A minibinder against a bacterial 4Fe-4S ferredoxin-type protein

The target was a bacterial protein containing a 4Fe-4S ferredoxin-type domain, and the sequence used may represent only one domain of it.

Target sequence: MSKNGILIDYQYCTGCRSCEVACRNEKKIPKDKWGIKMTEVGPFNVEGDKWEWNFVPVPTQLCDLCEDRLAKGEKAACALHCLGQCMEIGPIEELAKKAAEKGTRVAVFLP

Its binding site combined loops, short helical segments and an aromatic patch on its strands. A minibinder of 63 residues covered this surface with two helices and a C-terminal loop.

Starting binder sequence: GPSKKERIKIYRRRVRELDRLRIQAFDEGDDRRAYRIKREMDYLAYKILRIKGFDVEYSYNLQ

In silico complex, binder last:
């Protein structure tokens, strides 16, 4: 019925790339490919003393939302090792509500 | 010395502290300090991954 996605609350992402490493190890992804790839936005000046400098993990088409781990009641590999604890997999409708509540610097992906 | 679990906890706490300092340095216009802090955060993350047994390379986090 409900389709799953992944919420990335990137206001807490430190850009550490732990998600890339954990995913690659779990899914046996070759070193020149990514199941999830950390991207950097900025740095650039927005206005006055305000700056944009964020890190956003982006799932790729190789991401299967760690369905095998979730089926066993385990956290997705990327979420388990995320230093910012910024990732959640779940039904897209529930994630959309959480994103609205967070209000800023949050993304929901359907890989 | 501290256990693997304790070292990871210490490093994670330090990364979070550094992230706040990075943002503050950037807000103050001190770009060089902000970049230096980011490099230190990356090195700590690398150390955590090594403790956890992940196959990460030295060059991955030094630059």
């Amino acid at each position: 019925m409900s389709k799953n996605g992944i919420l990335i609350d990137y206001q807490y992402c430190t850009g550490c790339r732990s998600c890339e490493v954990a995913c690659r190890n779990e899914k046996k992804i070759p070193k020149d490919k990514w199941g999830i790839k950390m991207t950097e936005v900025g740095p650039f000046n927005v206005e006055g003393d305000k700056w944009e400098w964020n890190f956003v993990p982006v799932p790729t088409q190789l991401c299967d939302l760690c369905e095998d781990r979730l089926a066993k009641g385990e956290k997705a590999a990327c979420a388990l090792h995320c230093l910012g604890q910024c990732m959640e997999i779940g039904p897209i409708e529930e994630l959309a509500k959480k994103a609205a509540e967070k209000g800023t610097r949050v993304a929901v992906f359907l890989p | 010395g501290p256990s693997k679990k304790e070292r990871i906890k210490i490093y994670r706490r330090r990364v979070r502290e550094l992230d706040r300092l990075r943002i503050q340095a950037f807000d103050e216009g001190d770009d060089r300090r902000a970049y230096r802090i980011k490099r230190e955060m990356d090195y700590l993350a690398y150390k955590i991954l090594r403790i956890k047994g992940f196959d990460v390379e030295y060059s991955y986090n030094l630059q």

All structures and outcomes described here were computed predictions, untested by experiment.

At the outset, both binder helices lay against target T14 and L83 and reached the aromatic patch of target W51, W53 and F55, near P43. The binder's loop met the target around R17, V21 and H81. Every mutation was made in the binder, and each mutant was compared with the parent sequence, meaning the best design up to that point.

1. F54V+E57D gave a large loss of predicted affinity. In the binder's loop, F54 had rested against target V21, A22, N25 and H81, whereas the smaller valine reached only H81. Neighbouring binder V56 also lost target V21. Position 57 had no lasting contact as either acid, so removal of the aromatic ring was the likelier cause, although the mutations were not tested apart.

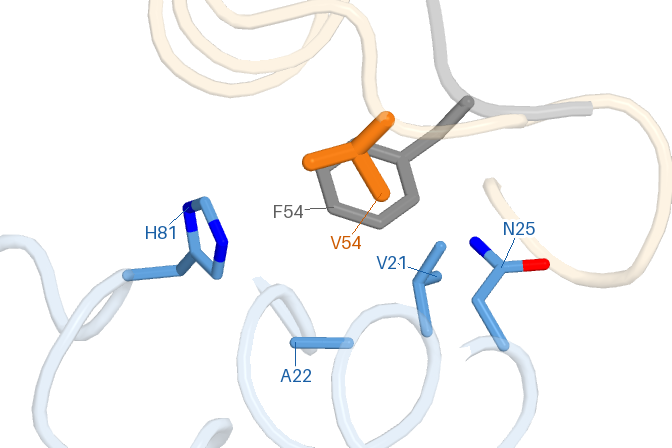
F54V beside target V21, A22, N25 and H81, with the old side chain in gray, the new one in orange and target residues in blue. The close-ups each come from a single predicted structure, whose polar contacts are dashed; only those that persist from model to model count as bonds in the text.

2. With R22Y, the binder was predicted to bind far more loosely than the parent sequence. R22, in the first helix, had lain against target W53, a pairing that suits the flat, positively charged end of arginine. The tyrosine mutant could not be placed reliably on the target, so its contacts offered no explanation.

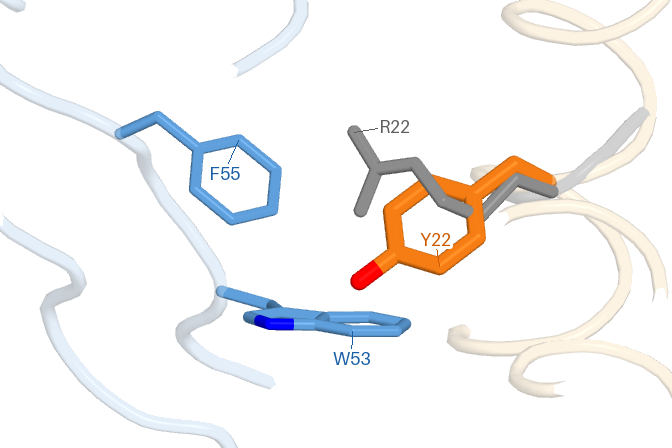
R22Y, laid onto the pose of the parent sequence, near target W53 and F55.

3. On this prediction, F26W+A34Q would make binding much weaker. Tryptophan in the first helix still met target P43, W51 and W53, and glutamine in the second still met W53. However, binder K38 lost its hydrogen bond to the backbone of target G15. Two larger side chains may have crowded the aromatic patch and shifted the second helix.

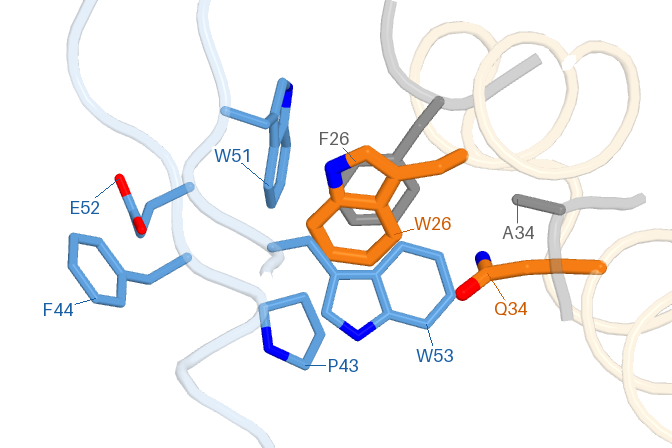
F26W+A34Q with target P43, F44, W51, E52 and W53.

4. I23K+D31L appeared to boost modelled binding and became the parent sequence. Neither original residue had held a steady contact. In the first helix, K23 now formed a hydrogen bond to the backbone of target Q11, while L31 in the second leaned against target W51. Lysine supplies a donor on a long arm, and leucine suits an aromatic surface better than aspartate, so either or both could have helped.

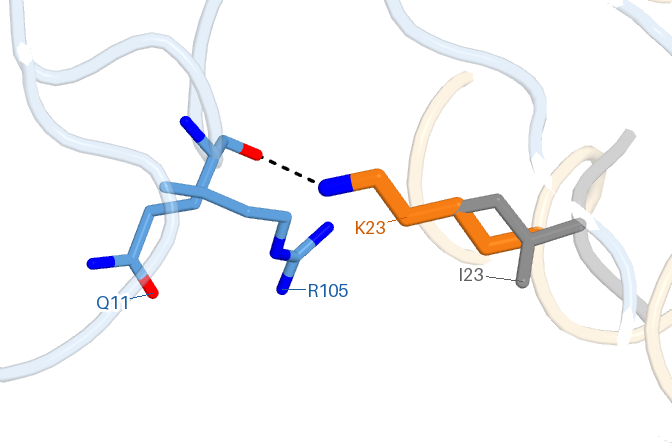
I23K with target Q11 and R105.

5. R16L+F26L gave a gain in predicted affinity, and both first-helix mutations were carried forward. R16 had made no lasting contact, whereas L16 grazed target T14, L83 and G84. L26 kept target W51 and W53 but gave up P43 and E52. Elsewhere, binder K38 gained target W53, and binder R12 gained target Q85 while losing a hydrogen bond to the C82 backbone. These mixed changes did not reveal which mutation mattered.

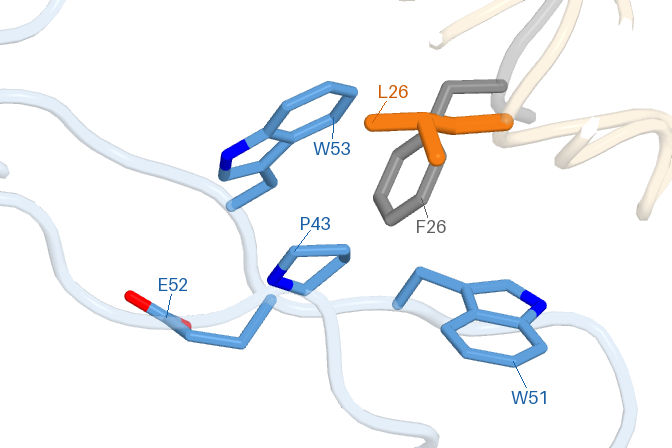
F26L with target P43, W51, E52 and W53.

6. The A45Y+F54W mutant was expected to bind far more loosely than the parent sequence. In the second helix, A45 had touched target C16. Tyrosine also reached target T14, G15 and L83 and hydrogen-bonded to T14, but the bond from binder K38 to G15 disappeared. In the loop, W54 kept the contacts of phenylalanine except target N25. The added bulk may have disturbed a close fit even as it created new contacts.

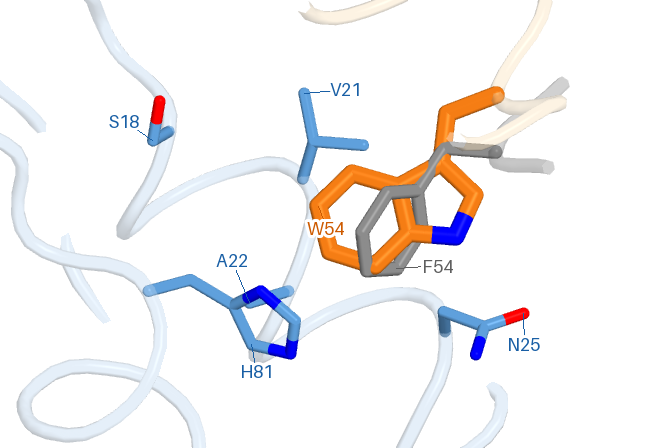
F54W with target S18, V21, A22, N25 and H81.

7. As modelled, R22E+L31F would make binding weaker. Glutamate still touched target W53, but a negative charge is generally a poorer partner for an aromatic face than a positive one. F31 retained target P43 and lost W51, both of which leucine had reached. Binder K23 also lost its hydrogen bond to target Q11. Either mutation could have been responsible.

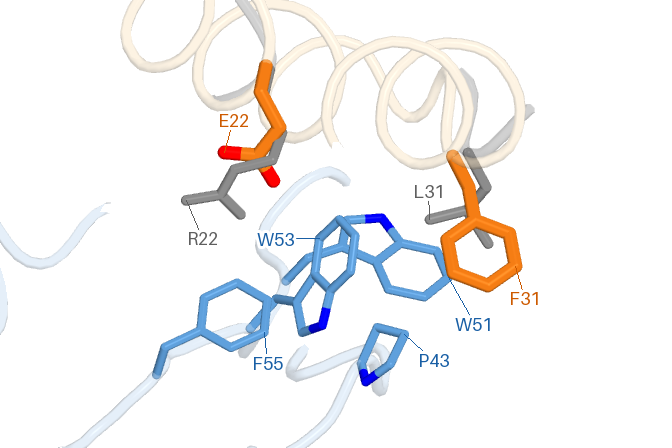
R22E+L31F with target P43, W51, W53 and F55.

8. R22A+L26E appeared to compromise predicted binding. Alanine no longer reached target W53. Glutamate kept the contacts of leucine with target W51 and W53, but placed a charge against a largely nonpolar surface, where shedding water is costly. The hydrogen bond from binder K38 to target G15 was lost as well. Both mutations plausibly worsened the match to the aromatic patch.

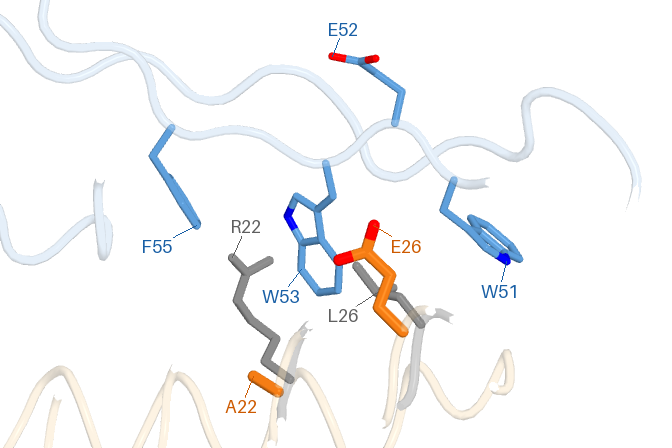
R22A+L26E with target W51, E52, W53 and F55.

9. K9R left predicted affinity about level and was not kept. Neither lysine nor arginine at this first-helix position engaged the target steadily, and the charge was conserved. Elsewhere, binder D55 formed a salt bridge with target K31 and binder R12 lost target Q85, with no evident net effect.

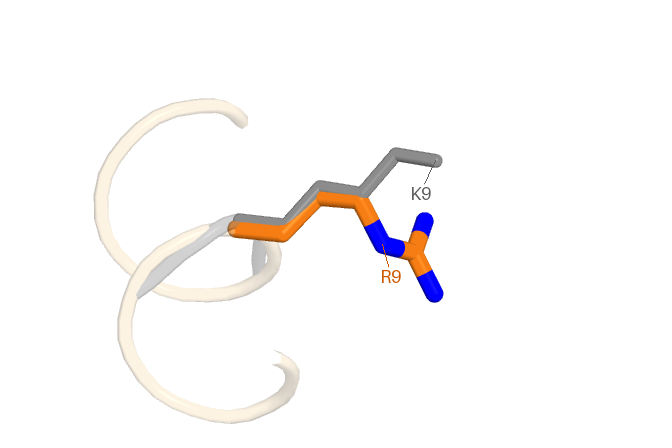
K9R, with no target residue close enough to be drawn.

10. With Y35W+A45Y, the binder was predicted to bind more loosely than the parent sequence. In the second helix, W35 preserved the contacts of tyrosine with target P43 and W53. Y45 again spread from target C16 onto T14, G15 and L83, and again binder K38 lost its bond to G15. Binder V15 and M41 also lost target L83 and T14, respectively. The resemblance to mutant 6 suggested that tyrosine at 45 displaced its neighbours, although it was never tested alone.

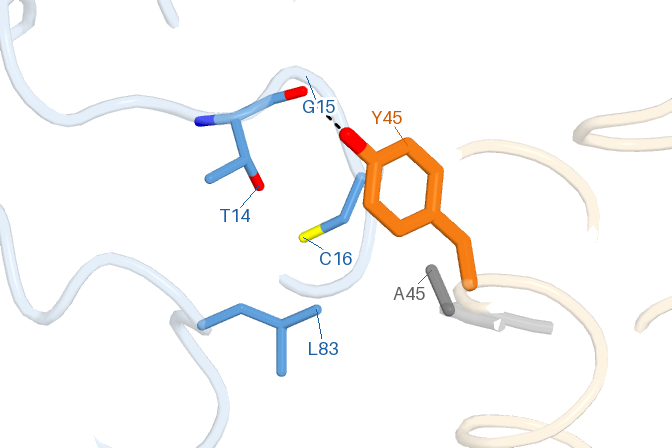
A45Y with target T14, G15, C16 and L83.

11. On this prediction, Y35E+K38R would make little difference to binding, and the parent sequence stood. E35 kept target W53 but lost P43. Like lysine, R38 bonded to the backbone of target G15 and lay against W53 and F55. It added a salt bridge to target E40 but also approached the positive target R17, so attraction and repulsion may have offset each other.

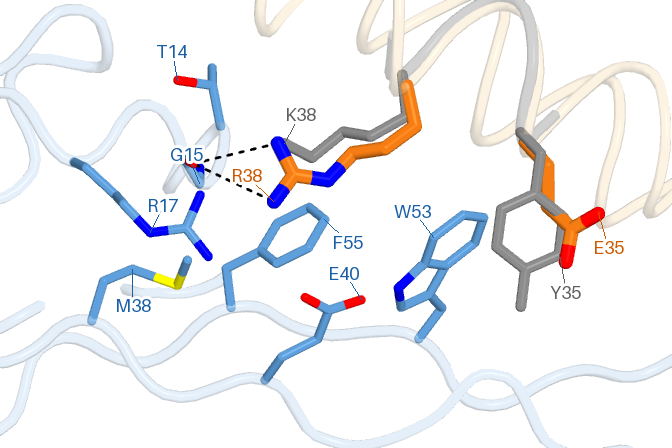
Y35E+K38R with target G15, R17, E40, W53, F55 and nearby residues.

12. N61Y appeared to improve computed binding and joined the parent sequence. Asparagine in the binder's loop had made no steady contact. Tyrosine lay against target C16 and R17 and hydrogen-bonded to the C16 backbone. Adjacent binder Y60 gained contact with target R17, including a backbone hydrogen bond, and binder D55 paired with target K31. This single mutation probably helped by seating the loop more fully on the target.

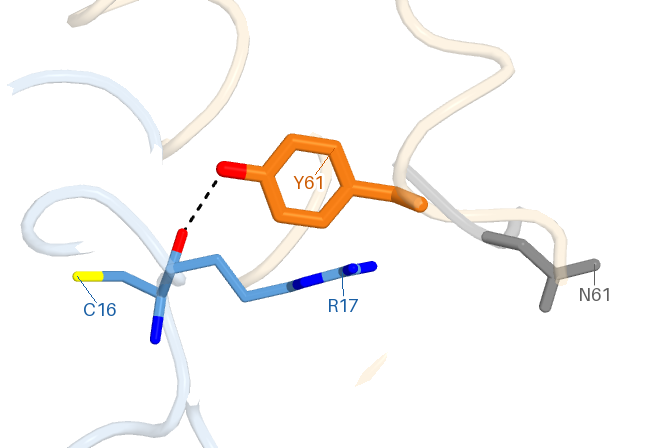
N61Y with target C16 and R17.

13. K9R+L31I gave roughly unchanged predicted affinity and was set aside. Position 9 remained out of contact, and isoleucine met target P43 and W51 just as leucine had. This edge of the aromatic patch seemed indifferent to how the aliphatic side chain branched.

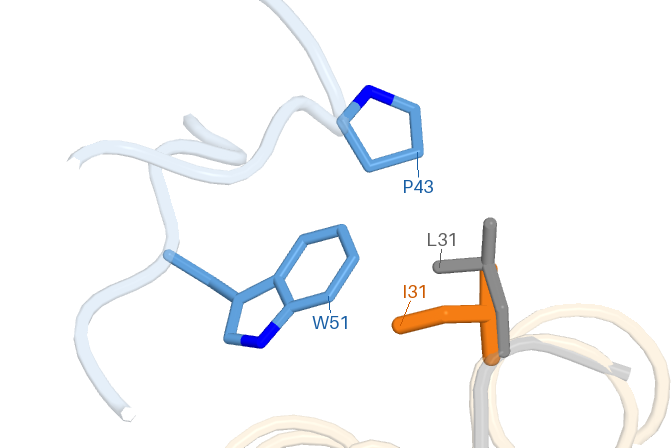
L31I with target P43 and W51.

14. The L49Y mutant was expected to bind far more loosely than the parent sequence. Leucine in the second helix had sat against target S18 and V21. Tyrosine kept both and added a hydrogen bond to S18, so the contacts alone did not explain the result. Its longer, rigid ring may have fitted poorly against the target helix.

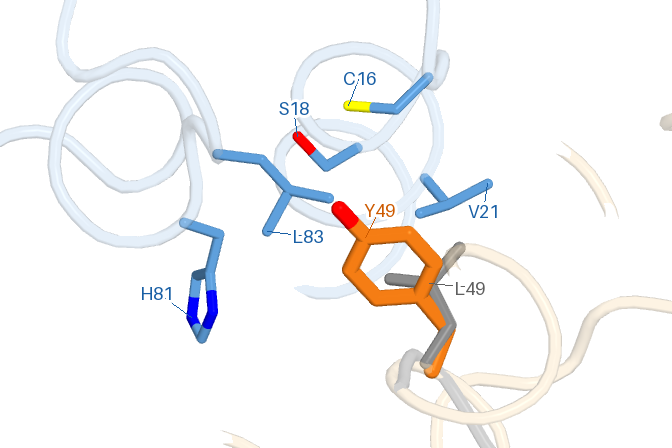
L49Y with target C16, S18, V21, H81 and L83.

15. As modelled, D27Q+Y60S would leave binding much the same, and neither mutation was kept. In the first helix, D27 had brushed target D49, and glutamine brushed W51 too. In the loop, serine lost the ring contacts of Y60 with target R17 and V21 and its hydrogen bonds to E20 and R24, but kept the backbone bond to R17. Either that side chain contributed little, or a new backbone bond from binder L26 to target W51 compensated.

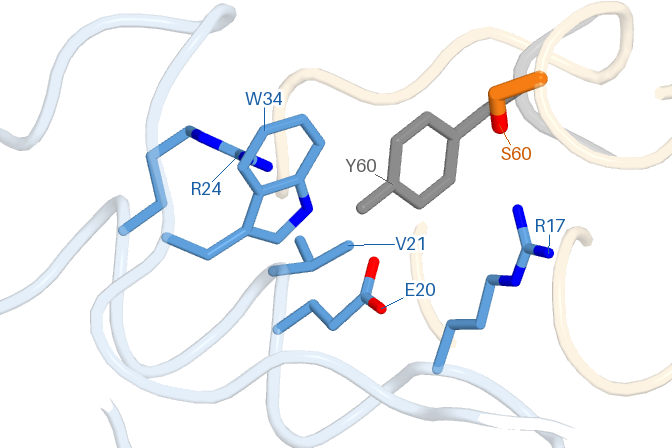
Y60S with target R17, E20, V21, R24 and W34.

16. D55E appeared neutral for predicted binding and was not adopted. Aspartate in the binder's loop had formed a salt bridge with target K31, while the longer glutamate found no steady partner. The bridge was therefore probably worth little, as is common for ion pairs exposed to water.

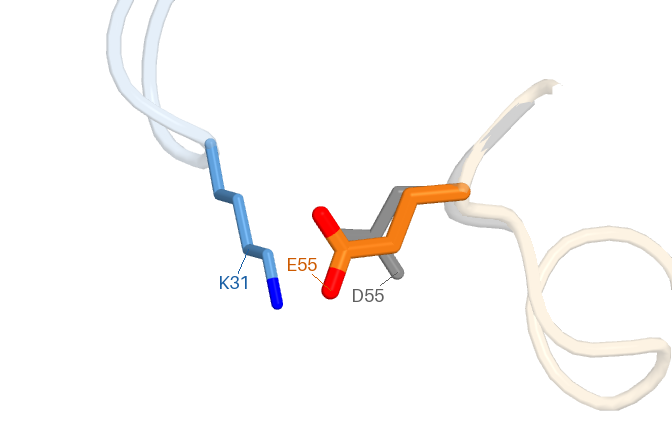
D55E with target K31.

17. L26F+Y35N gave predicted affinity on a par with the parent sequence, which was retained. Restoring phenylalanine recovered target P43 and E52. Meanwhile, N35 lost target P43 and only skimmed W53, and binder K38 lost W53. The effects may have cancelled, and the result cautioned against crediting leucine at 26 alone for mutant 5.

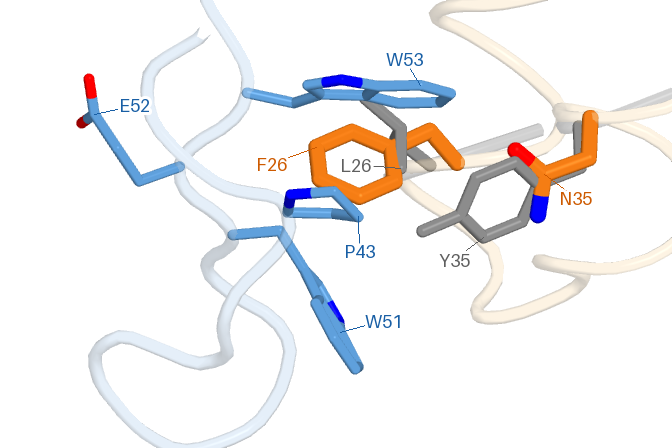
L26F+Y35N with target P43, W51, E52 and W53.

18. With L31R, the binder was predicted to bind about as tightly as the parent sequence, which again stood. Arginine lost target P43 but remained against W51. Its aliphatic stem and flat cationic tip can both lie on tryptophan, which may explain why it could stand in for leucine.

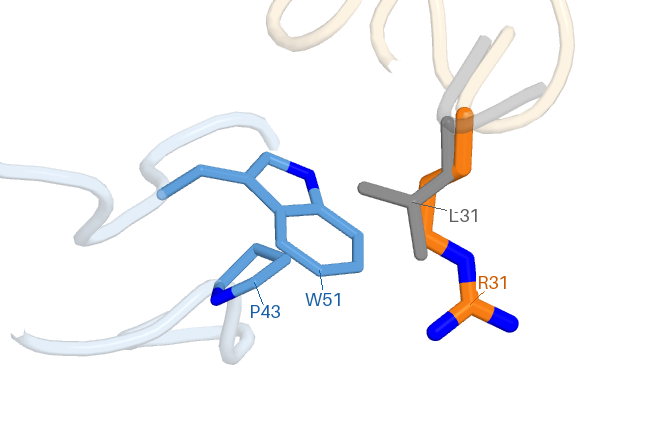
L31R with target P43 and W51.

The best design overall was mutant 12, which carried R16L+I23K+F26L+D31L+N61Y. It ranked far above the starting design, and its interface was predicted with confidence.

Final binder sequence: GPSKKERIKIYRRRVLELDRLRKQALDEGDLRRAYRIKREMDYLAYKILRIKGFDVEYSYYLQ

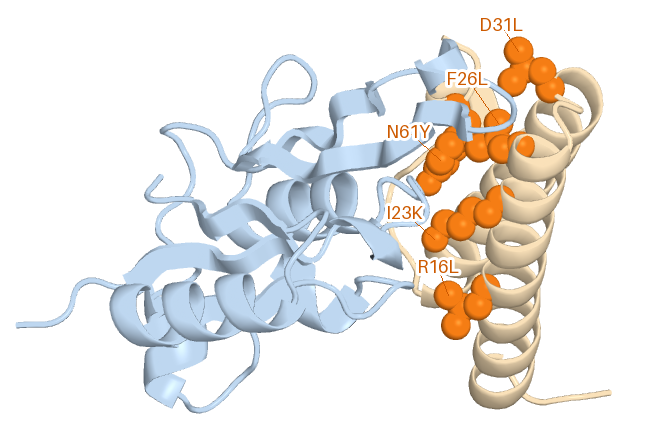
The final complex, with the target in pale blue, the binder in pale orange and side chains that differ from the start as orange spheres.

At the target's aromatic patch, the predictions favored arginine at binder position 22, leucine or phenylalanine at 26, and leucine, isoleucine or arginine at 31. Every mutant that replaced R22 fared worse. So did pairs containing tryptophan or glutamate at 26, phenylalanine at 31 or glutamine at 34, although their individual costs remained unresolved. Binder position 35 seemed more tolerant.

Along the target's loops, the predictions favored side chains that could hydrogen-bond to the backbone: binder K23 to target Q11, lysine or arginine at binder 38 to target G15, and binder Y61 to target C16. Of the mutations kept, only N61Y was tested alone. Each mutant that lost the G15 bond had weaker predicted binding.

Against target C16, V21 and H81, the predictions favored a close nonpolar fit, with alanine at binder position 45, leucine at 49 and phenylalanine at 54. They argued against tyrosine at 49 and, from paired mutations, against tyrosine at 45 and valine or tryptophan at 54. Overall, they favored giving unengaged binder positions a partner on the target while preserving the size of the side chains already fitted into this region.